# Fitting a minibinder to a Vibrio chaperone

How does a small protein cover an oily surface that has charged groups scattered along it? Nonpolar side chains gain from being buried together, while charges are costly to take out of water unless they find a partner. This is the problem posed by the target, a YscB family type III secretion system chaperone from Vibrio, where a helical stretch and its neighboring strands and loops mix both kinds of chemistry.

The target sequence is: MLNDIMKSLASERGIRAFTPDEKGAFNIDVDLFSLEIKQRSSWIIWETTLPFTFAEDLDFQGEQMLKRCMQFSLKTLRDGLNTLTVNNDQSLVLQAKVGCEQLSYARFCALLSQHIDRCERYSALLTPEGFNHIERHTMWLP

The starting binder, 94 residues long, is: MRKRSAEEIVEEVERKLREQYGEDVRIDTKFVISFLNDEEIIKDAIEFLREDPEFREYYKEFFKARGIDVDDDEDLAKTLIFKQLLGLYGLPLQ

Predicted structure:
Amino acid sequence: MLNDIMKSLASERGIRAFTPDEKGAFNIDVDLFSLEIKQRSSWIIWETTLPFTFAEDLDFQGEQMLKRCMQFSLKTLRDGLNTLTVNNDQSLVLQAKVGCEQLSYARFCALLSQHIDRCERYSALLTPEGFNHIERHTMWLP
Amino acid sequence: MRKRSAEEIVEEVERKLREQYGEDVRIDTKFVISFLNDEEIIKDAIEFLREDPEFREYYKEFFKARGIDVDDDEDLAKTLIFKQLLGLYGLPLQ
Repeated sequence: MLNDIMKSLASERGIRAFTPDEKGAFNIDVDLFSLEIKQRSSWIIWETTLPFTFAEDLDFQGEQMLKRCMQFSLKTLRDGLNTLTVNNDQSLVLQAKVGCEQLSYARFCALLSQHIDRCERYSALLTPEGFNHIERHTMWLP
Repeated sequence: MRKRSAEEIVEEVERKLREQYGEDVRIDTKFVISFLNDEEIIKDAIEFLREDPEFREYYKEFFKARGIDVDDDEDLAKTLIFKQLLGLYGLPLQ
């Protein structure tokens, strides 16, 4: 299942086939984000580490950033697939989980796109406001 | 309709978590209460819930099935935010 999806992805993108690591997980880069994609039992799980580490970043400003992330996470509960959690390195992680039986290649691509969009929104909430405003304006001009 | 304090919501949900995960459950309650008392965050969440009645009713029933009564939009918003914070502690409300 996951191997076939990853083969289709590489083929569609015109790139070399992805090679899983020693634990069978695929580590790929999409835009500015790294994804770890793995199958566990009947679930496909993918995770992206966000630029927030609790031991280093949870001061007054970091608390406000995290509050904004939790605000946004509430609004994404409708689809139920993305969850904020914390990894063993105490870094904030965006996790998505979907049943293998419900996953076609087309749905995988749609969910991956949604995941990246969510990563962009969370990363924007974890950075100073002024910088992101300038970049968004530039990206809207062809 | 009685509005519960952030502390009351935390106590009720912690009680359910201890039933589910055991008496050794530990949560940074001061941090959680700070979130639940943030007026801007709660106001935004209430507005979202009012815009989506189906979502609102779903989560009212979700909490009711777990023995947590949330009849007020403010209580529901606070309880939902706390539920999301529980993911950070690795203690999802099942």

Every structure and outcome here comes from computation rather than measurement.

At the start, binder helix 2 lies against target E63, L66, K67 and M70, and helix 3 continues toward target L74 and K75. Binder helix 4 meets target L77 and R78, while helix 5 runs back past target M70 to the strand carrying L84 and V86. Each mutant is made from the running best, and its mutations carry forward only if it improves on that design.

## Around target M70

Should F35M go into the next round of design? Yes; it is predicted to boost binding, and this mutant becomes the running best. On binder helix 2, the phenylalanine rests against target K67 and M70. Methionine keeps both partners, and nearby binder F31 gains contact with target K67. A flexible, unbranched side chain may settle against these long target residues more easily than a rigid ring.

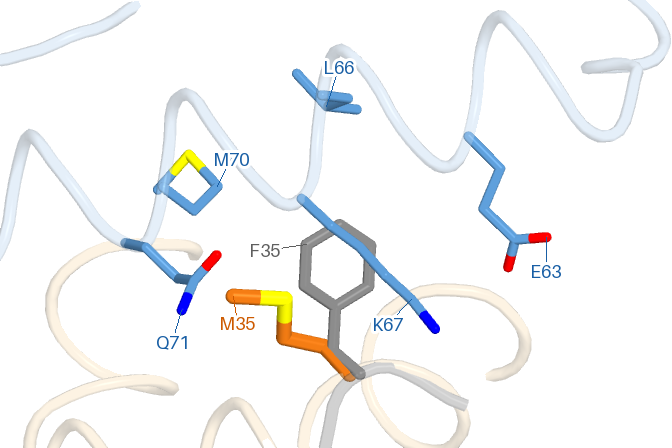
F35M is shown with the old side chain in gray, the new one in orange, and target E63, L66, K67, M70 and Q71 in blue. Here and below, any dashes link polar atoms that lie close in one sampled model; the discussion ignores those that don't recur across predictions.

Does Q84K leave binding increased, decreased or unchanged? Decreased, by prediction, so glutamine stays. On binder helix 5, Q84 lies against target L74 and L77. Lysine keeps L77 and forms a hydrogen bond to target S73, but gives up L74. In this background, the new bond may not repay the lost packing and the cost of a charge beside leucines.

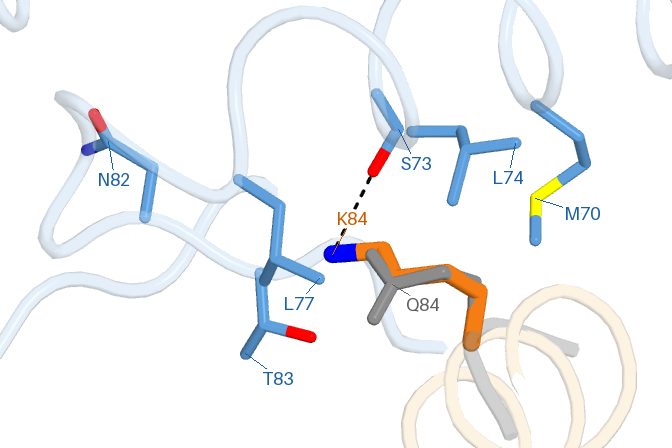
Q84K is shown among target M70, S73, L74, L77, N82 and T83.

How does F31S+K83R+L85I look for binding? Poor; modelled binding deteriorates sharply, and the mutant is dropped. Binder F31 covers target E63, L66 and K67, whereas the small serine only grazes target L58 and E63. Isoleucine at binder position 85 loosens the contact with target M70, and position 83 stays at the fringe of target L77. Lost nonpolar packing is a likely cause, though the three mutations cannot be judged separately.

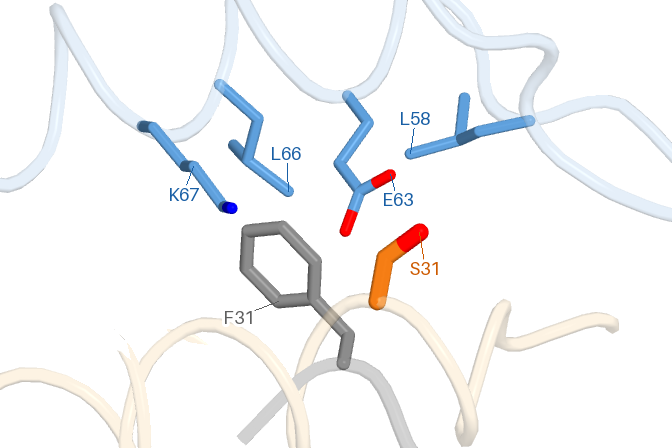
F31S is shown beside target L58, E63, L66 and K67.

Is F55E+L85R+L88A worth carrying forward? No; it is expected to undermine binding severely. In the running best, binder F55 lies on target L77 and R78, binder L85 meets target M70, and binder L88 nestles among target F54, L66, M70, L84 and V86. The mutant cannot be placed reliably on the target, so its contacts are unknown. Charging two nonpolar positions while shrinking a third plausibly removes too much oily surface.

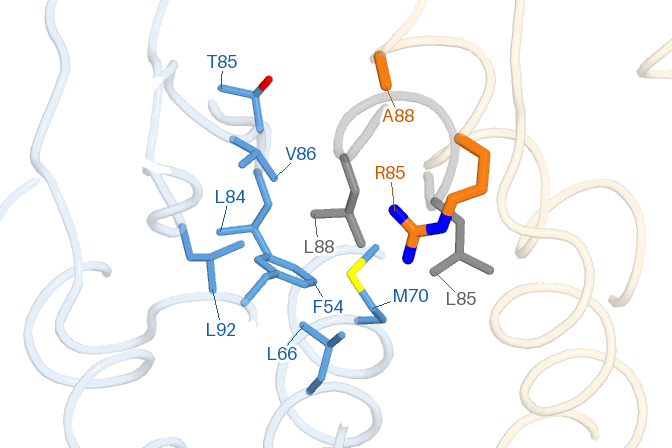
L88A and L85R are laid onto the earlier design's pose, near target F54, L66, M70, L84 and V86.

Would you class binding with I41V+D44A+L88Y as increased, decreased or unchanged? Increased, in the model, and all three mutations join the running best. Binder Y88 keeps most of the leucine's partners, trades target V86 for L92, and forms a hydrogen bond to the backbone of target L66. Tyrosine can suit such a pocket because its ring meets nonpolar walls while its hydroxyl finds a polar partner.

On binder helix 3, A44 gives up the aspartate's salt bridge to target K75 and instead sits against Q71, L74 and K75. Binder A45 gains target L74, while the shorter V41 makes only light contacts. The gains apparently outweigh the losses, which include the hydrogen bond from binder S34 to target E63, but no single mutation can take the credit.

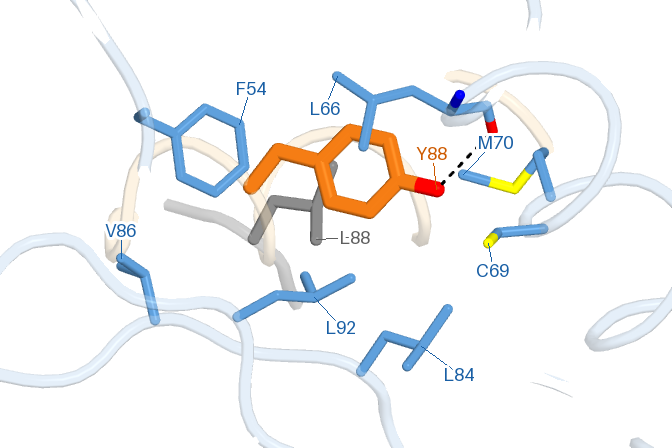
L88Y is shown among target F54, L66, C69, M70, L84, V86 and L92.

## Along target L74 to R78, and the binder's outer surface

What is the outlook for V41M+F55W+L85I? Poor; predicted binding falls steeply, and the running best stands. Binder M41 makes fuller contact with target M70, Q71 and L74 than valine does, yet binder A44 loses target K75, binder A45 loses target L74, and binder S34 loses its hydrogen bond to target K67. Binder W55 only brushes target R78, and I85 again slackens against target M70. Larger side chains may hold the surfaces apart, and isoleucine's branch near the backbone may fit less well than leucine's shape.

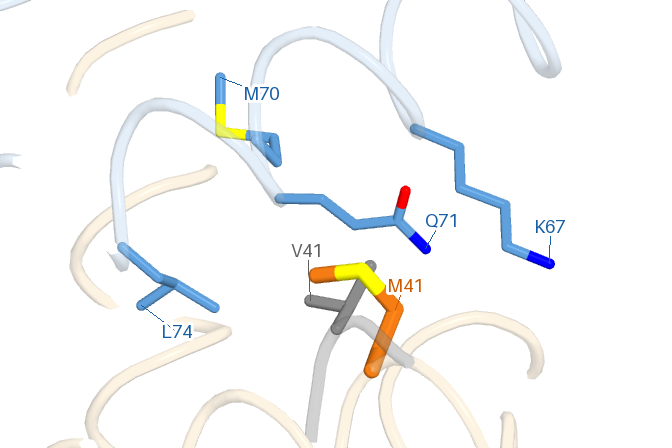
V41M is shown with target K67, M70, Q71 and L74.

Should F31L+F48Y+F55L advance? No; it is computed to weaken binding greatly. All three binder phenylalanines touch the target: position 31 at L58, E63, L66 and K67, position 48 at L77 and R78, and position 55 at R78. No dependable arrangement emerges for the mutant, so there are no new contacts to explain the result. Changes that look mild may add up when they disturb both ends of an interface.

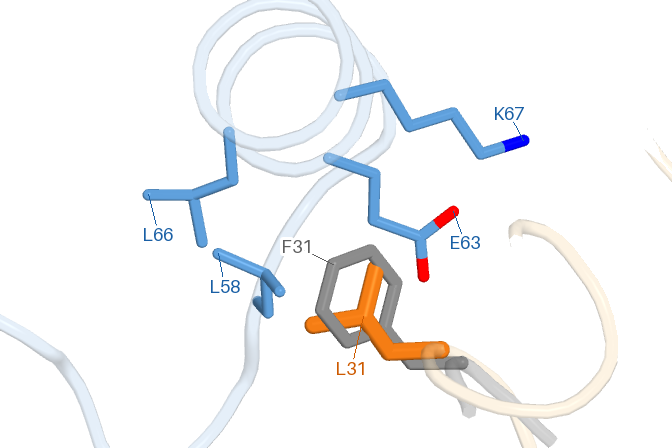
F31L is overlaid on the earlier design's pose, beside target L58, E63, L66 and K67.

Does E14A raise binding, lower it or leave it alone? Predicted binding is about the same, so the mutation is not kept. Neither glutamate nor alanine at this site on binder helix 1 makes a lasting contact with the target, which probably explains the indifference.

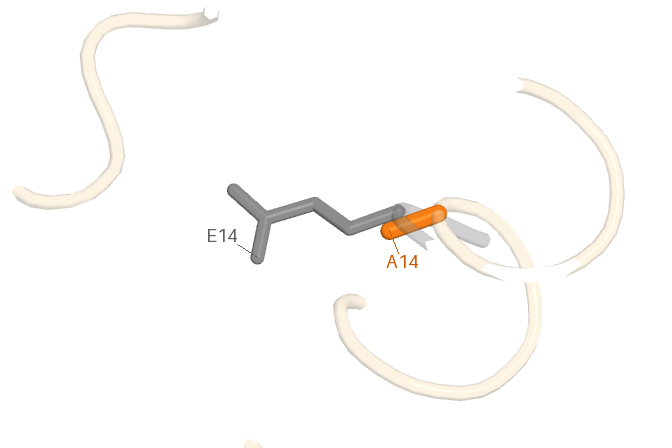
E14A is shown with no target residue near enough to draw.

How does I27L+E40G+F48L look? Promising: modelled binding improves, and this mutant becomes the running best. On binder helix 3, L48 holds target L77 and R78 as the ring did. Binder position 27, in a loop, has no steady partner, and position 40 still only skims target Q71.

The differences appear elsewhere: binder V41 now presses on target M70 and Q71, and binder F55 gains target L77, although binder F31 loses target K67. Smaller side chains may let helix 3 settle more snugly, but the improvement belongs to the three mutations as a set.

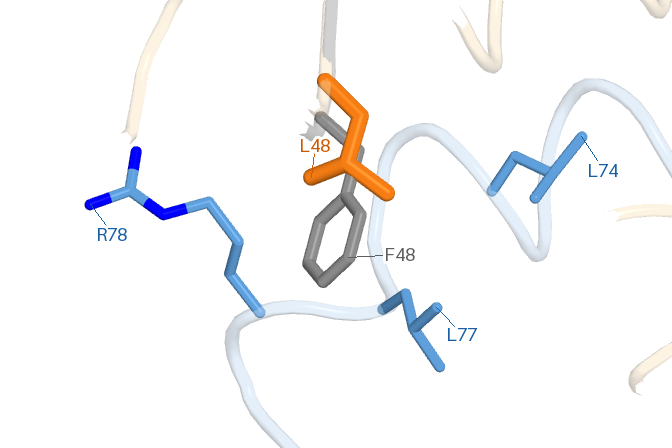
F48L is shown against target L74, L77 and R78.

Does K43Q belong in the next round? It is optional, since predicted binding seems unaffected, and it is left out. Although binder position 43 is on helix 3, neither residue there steadily engages the target. Successive residues in a helix point in different directions, so a neighbor of the interface need not be part of it.

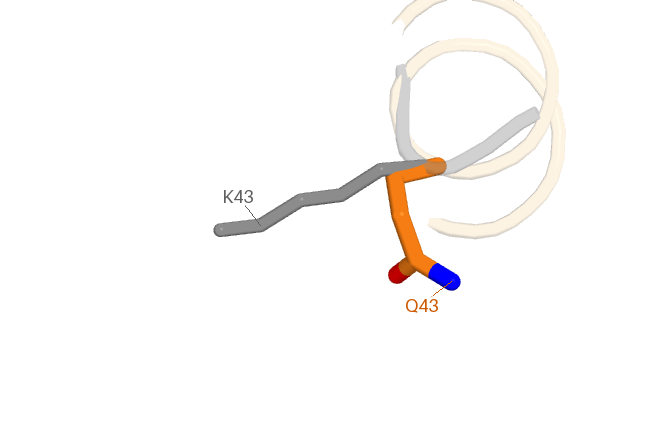
K43Q is shown with no target residue in drawing range.

Is binding stronger, weaker or unchanged with E11K? Essentially unchanged in the model, and the running best stays. This reverses a charge on binder helix 1, but with no steady target contact before or after, the reversal presumably has little to act on.

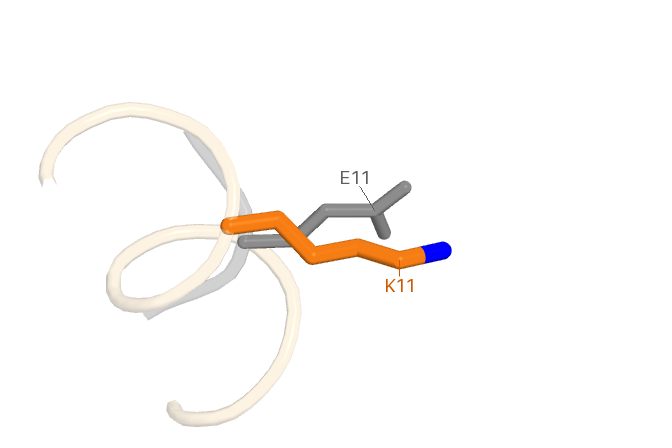
E11K is shown without target residues, as none lies close enough.

What does R2P do for binding? Nothing remarkable; computed binding holds about level, and the mutation is set aside. Neither residue at this loop position near the binder's N terminus holds on to the target. A salt bridge appears elsewhere, between binder E51 and target R78, without an evident benefit.

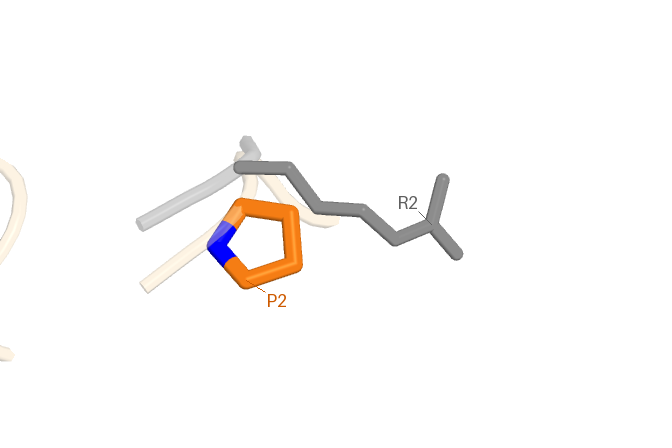
R2P is shown with no target residue close by.

## The charged rim and binder helix 5

Should D38E+G40Y+G87E be taken forward? No; it is predicted to damage binding badly. Binder D38, in a loop, lies against target K67 and forms a salt bridge with it. Binder G40 sits lightly by target Q71, and binder G87 by the target strand from L84 to V86. The mutant has no trustworthy placement. Side chains replacing the glycines may crowd the target, and a longer acid may misalign the salt bridge, but neither idea is tested alone.

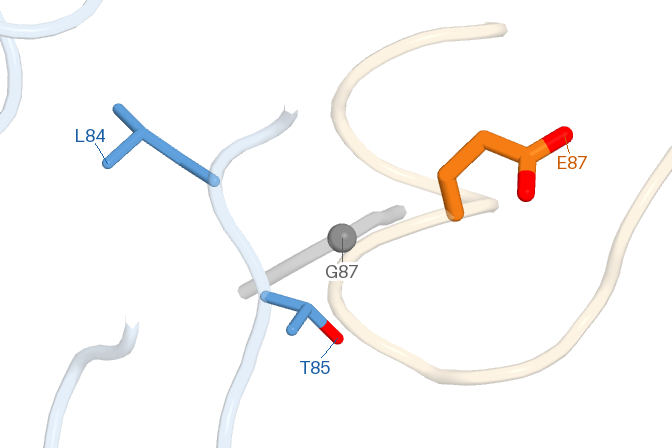
G87E is laid onto the earlier design's pose, next to target L84 and T85.

Does R2P+E61A+Q84K increase binding, decrease it or leave it unchanged? The prediction is roughly unchanged, so none of these is kept. Binder positions 2 and 61 have no steady target partners. Binder Q84 now lies on target M70 and L77, and lysine shifts this to M70, S73 and L74. The earlier penalty for Q84K does not show here, perhaps because the surrounding interface has changed or the accompanying mutations offset it.

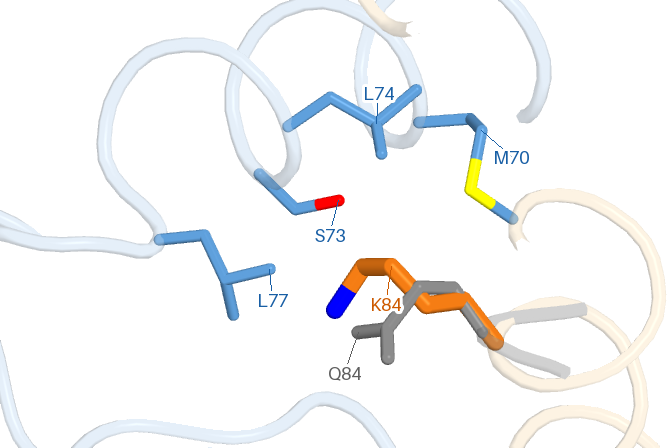
Q84K is shown with target M70, S73, L74 and L77.

How does K30R look for binding? Unremarkable, with modelled binding about the same, and lysine stays. On binder helix 2, K30 has no steady partner, whereas arginine forms a salt bridge with target E63. Pairing charges at a rim often yields little, since both must give up some contact with water, and that may be the case here.

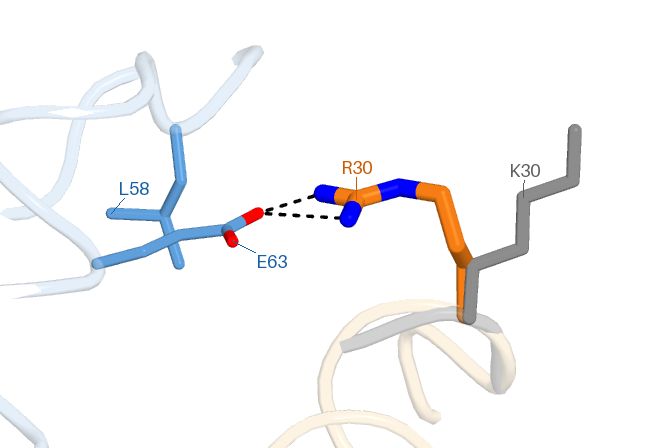
K30R is shown near target L58 and E63.

Should T29E+R56K+Q84K go forward? It is optional; expected binding hardly moves, and the running best is retained. Binder positions 29 and 56, on helices 2 and 4, make no lasting target contact in either form. Binder K84 keeps target M70 and L77 and adds S73 and L74. Touching more residues apparently brings no net advantage, possibly because the charge is less well hydrated there.

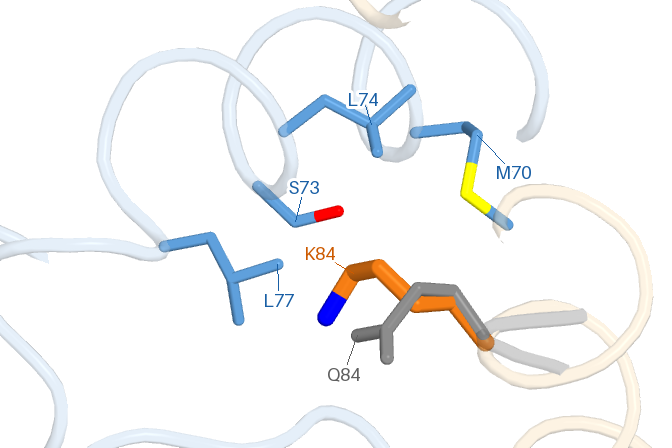
Q84K is shown alongside target M70, S73, L74 and L77.

Is binding increased, decreased or unchanged by D38E+D52E+Y88R? Greatly decreased, by prediction, and the mutant is discarded. Binder D38 and D52 form salt bridges with target K67 and R78 respectively, and binder Y88 fills the pocket lined by target F54, L66, M70, L84 and L92. The mutant finds no convincing position on the target. Arginine in that oily pocket is a natural suspect, but D38E has now appeared in two severe losses, and the lengthened acids cannot be cleared.

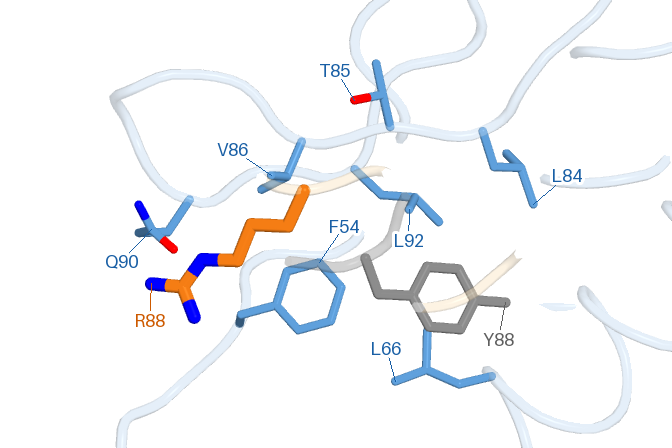
Y88R is overlaid on the earlier design's pose, among target F54, L66, L84, V86 and L92.

## The whole interface

The overall best design is the mutant made with I27L+E40G+F48L, which also inherits F35M and I41V+D44A+L88Y. It is predicted to bind far better than the starting design, and its interface is modelled with confidence.

Its sequence is: MRKRSAEEIVEEVERKLREQYGEDVRLDTKFVISMLNDEGVIKAAIELLREDPEFREYYKEFFKARGIDVDDDEDLAKTLIFKQLLGYYGLPLQ

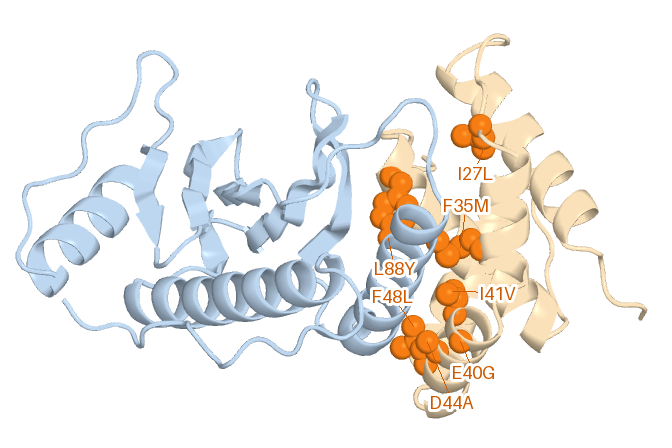
The final complex is shown with the target in pale blue, the binder in pale orange, and side chains that differ from the start as orange spheres.

What does this target want from a binder? The predictions favor a continuous, closely fitted nonpolar face. At binder position 88, they favor a large, uncharged side chain for the pocket around target F54, L66 and L92, where tyrosine also offers a hydrogen bond to the backbone. Binder F31 supplies a ring over target L58 and L66, while binder M35, V41 and L85 surround target M70. Among the kept mutations, only the flexible methionine at position 35 shows a predicted benefit on its own.

Farther along, the favored binder puts small A44 and A45 against target L74, and gathers nonpolar L48, F55 and L80, with neutral Q84, around target L77. Binder D38 and D52 pair their short acidic side chains with target K67 and R78, and binder S34 adds a hydrogen bond to that lysine.

The predictions disfavor combinations that charge or strip down the nonpolar face, put isoleucine at binder position 85, or add bulk at positions 41 and 55 or at glycines 40 and 87. They give little reward for lysine at binder position 84, extra salt bridges at the rim, or changes away from the target, and mostly favor side chains sized to let their neighbors reach the target too.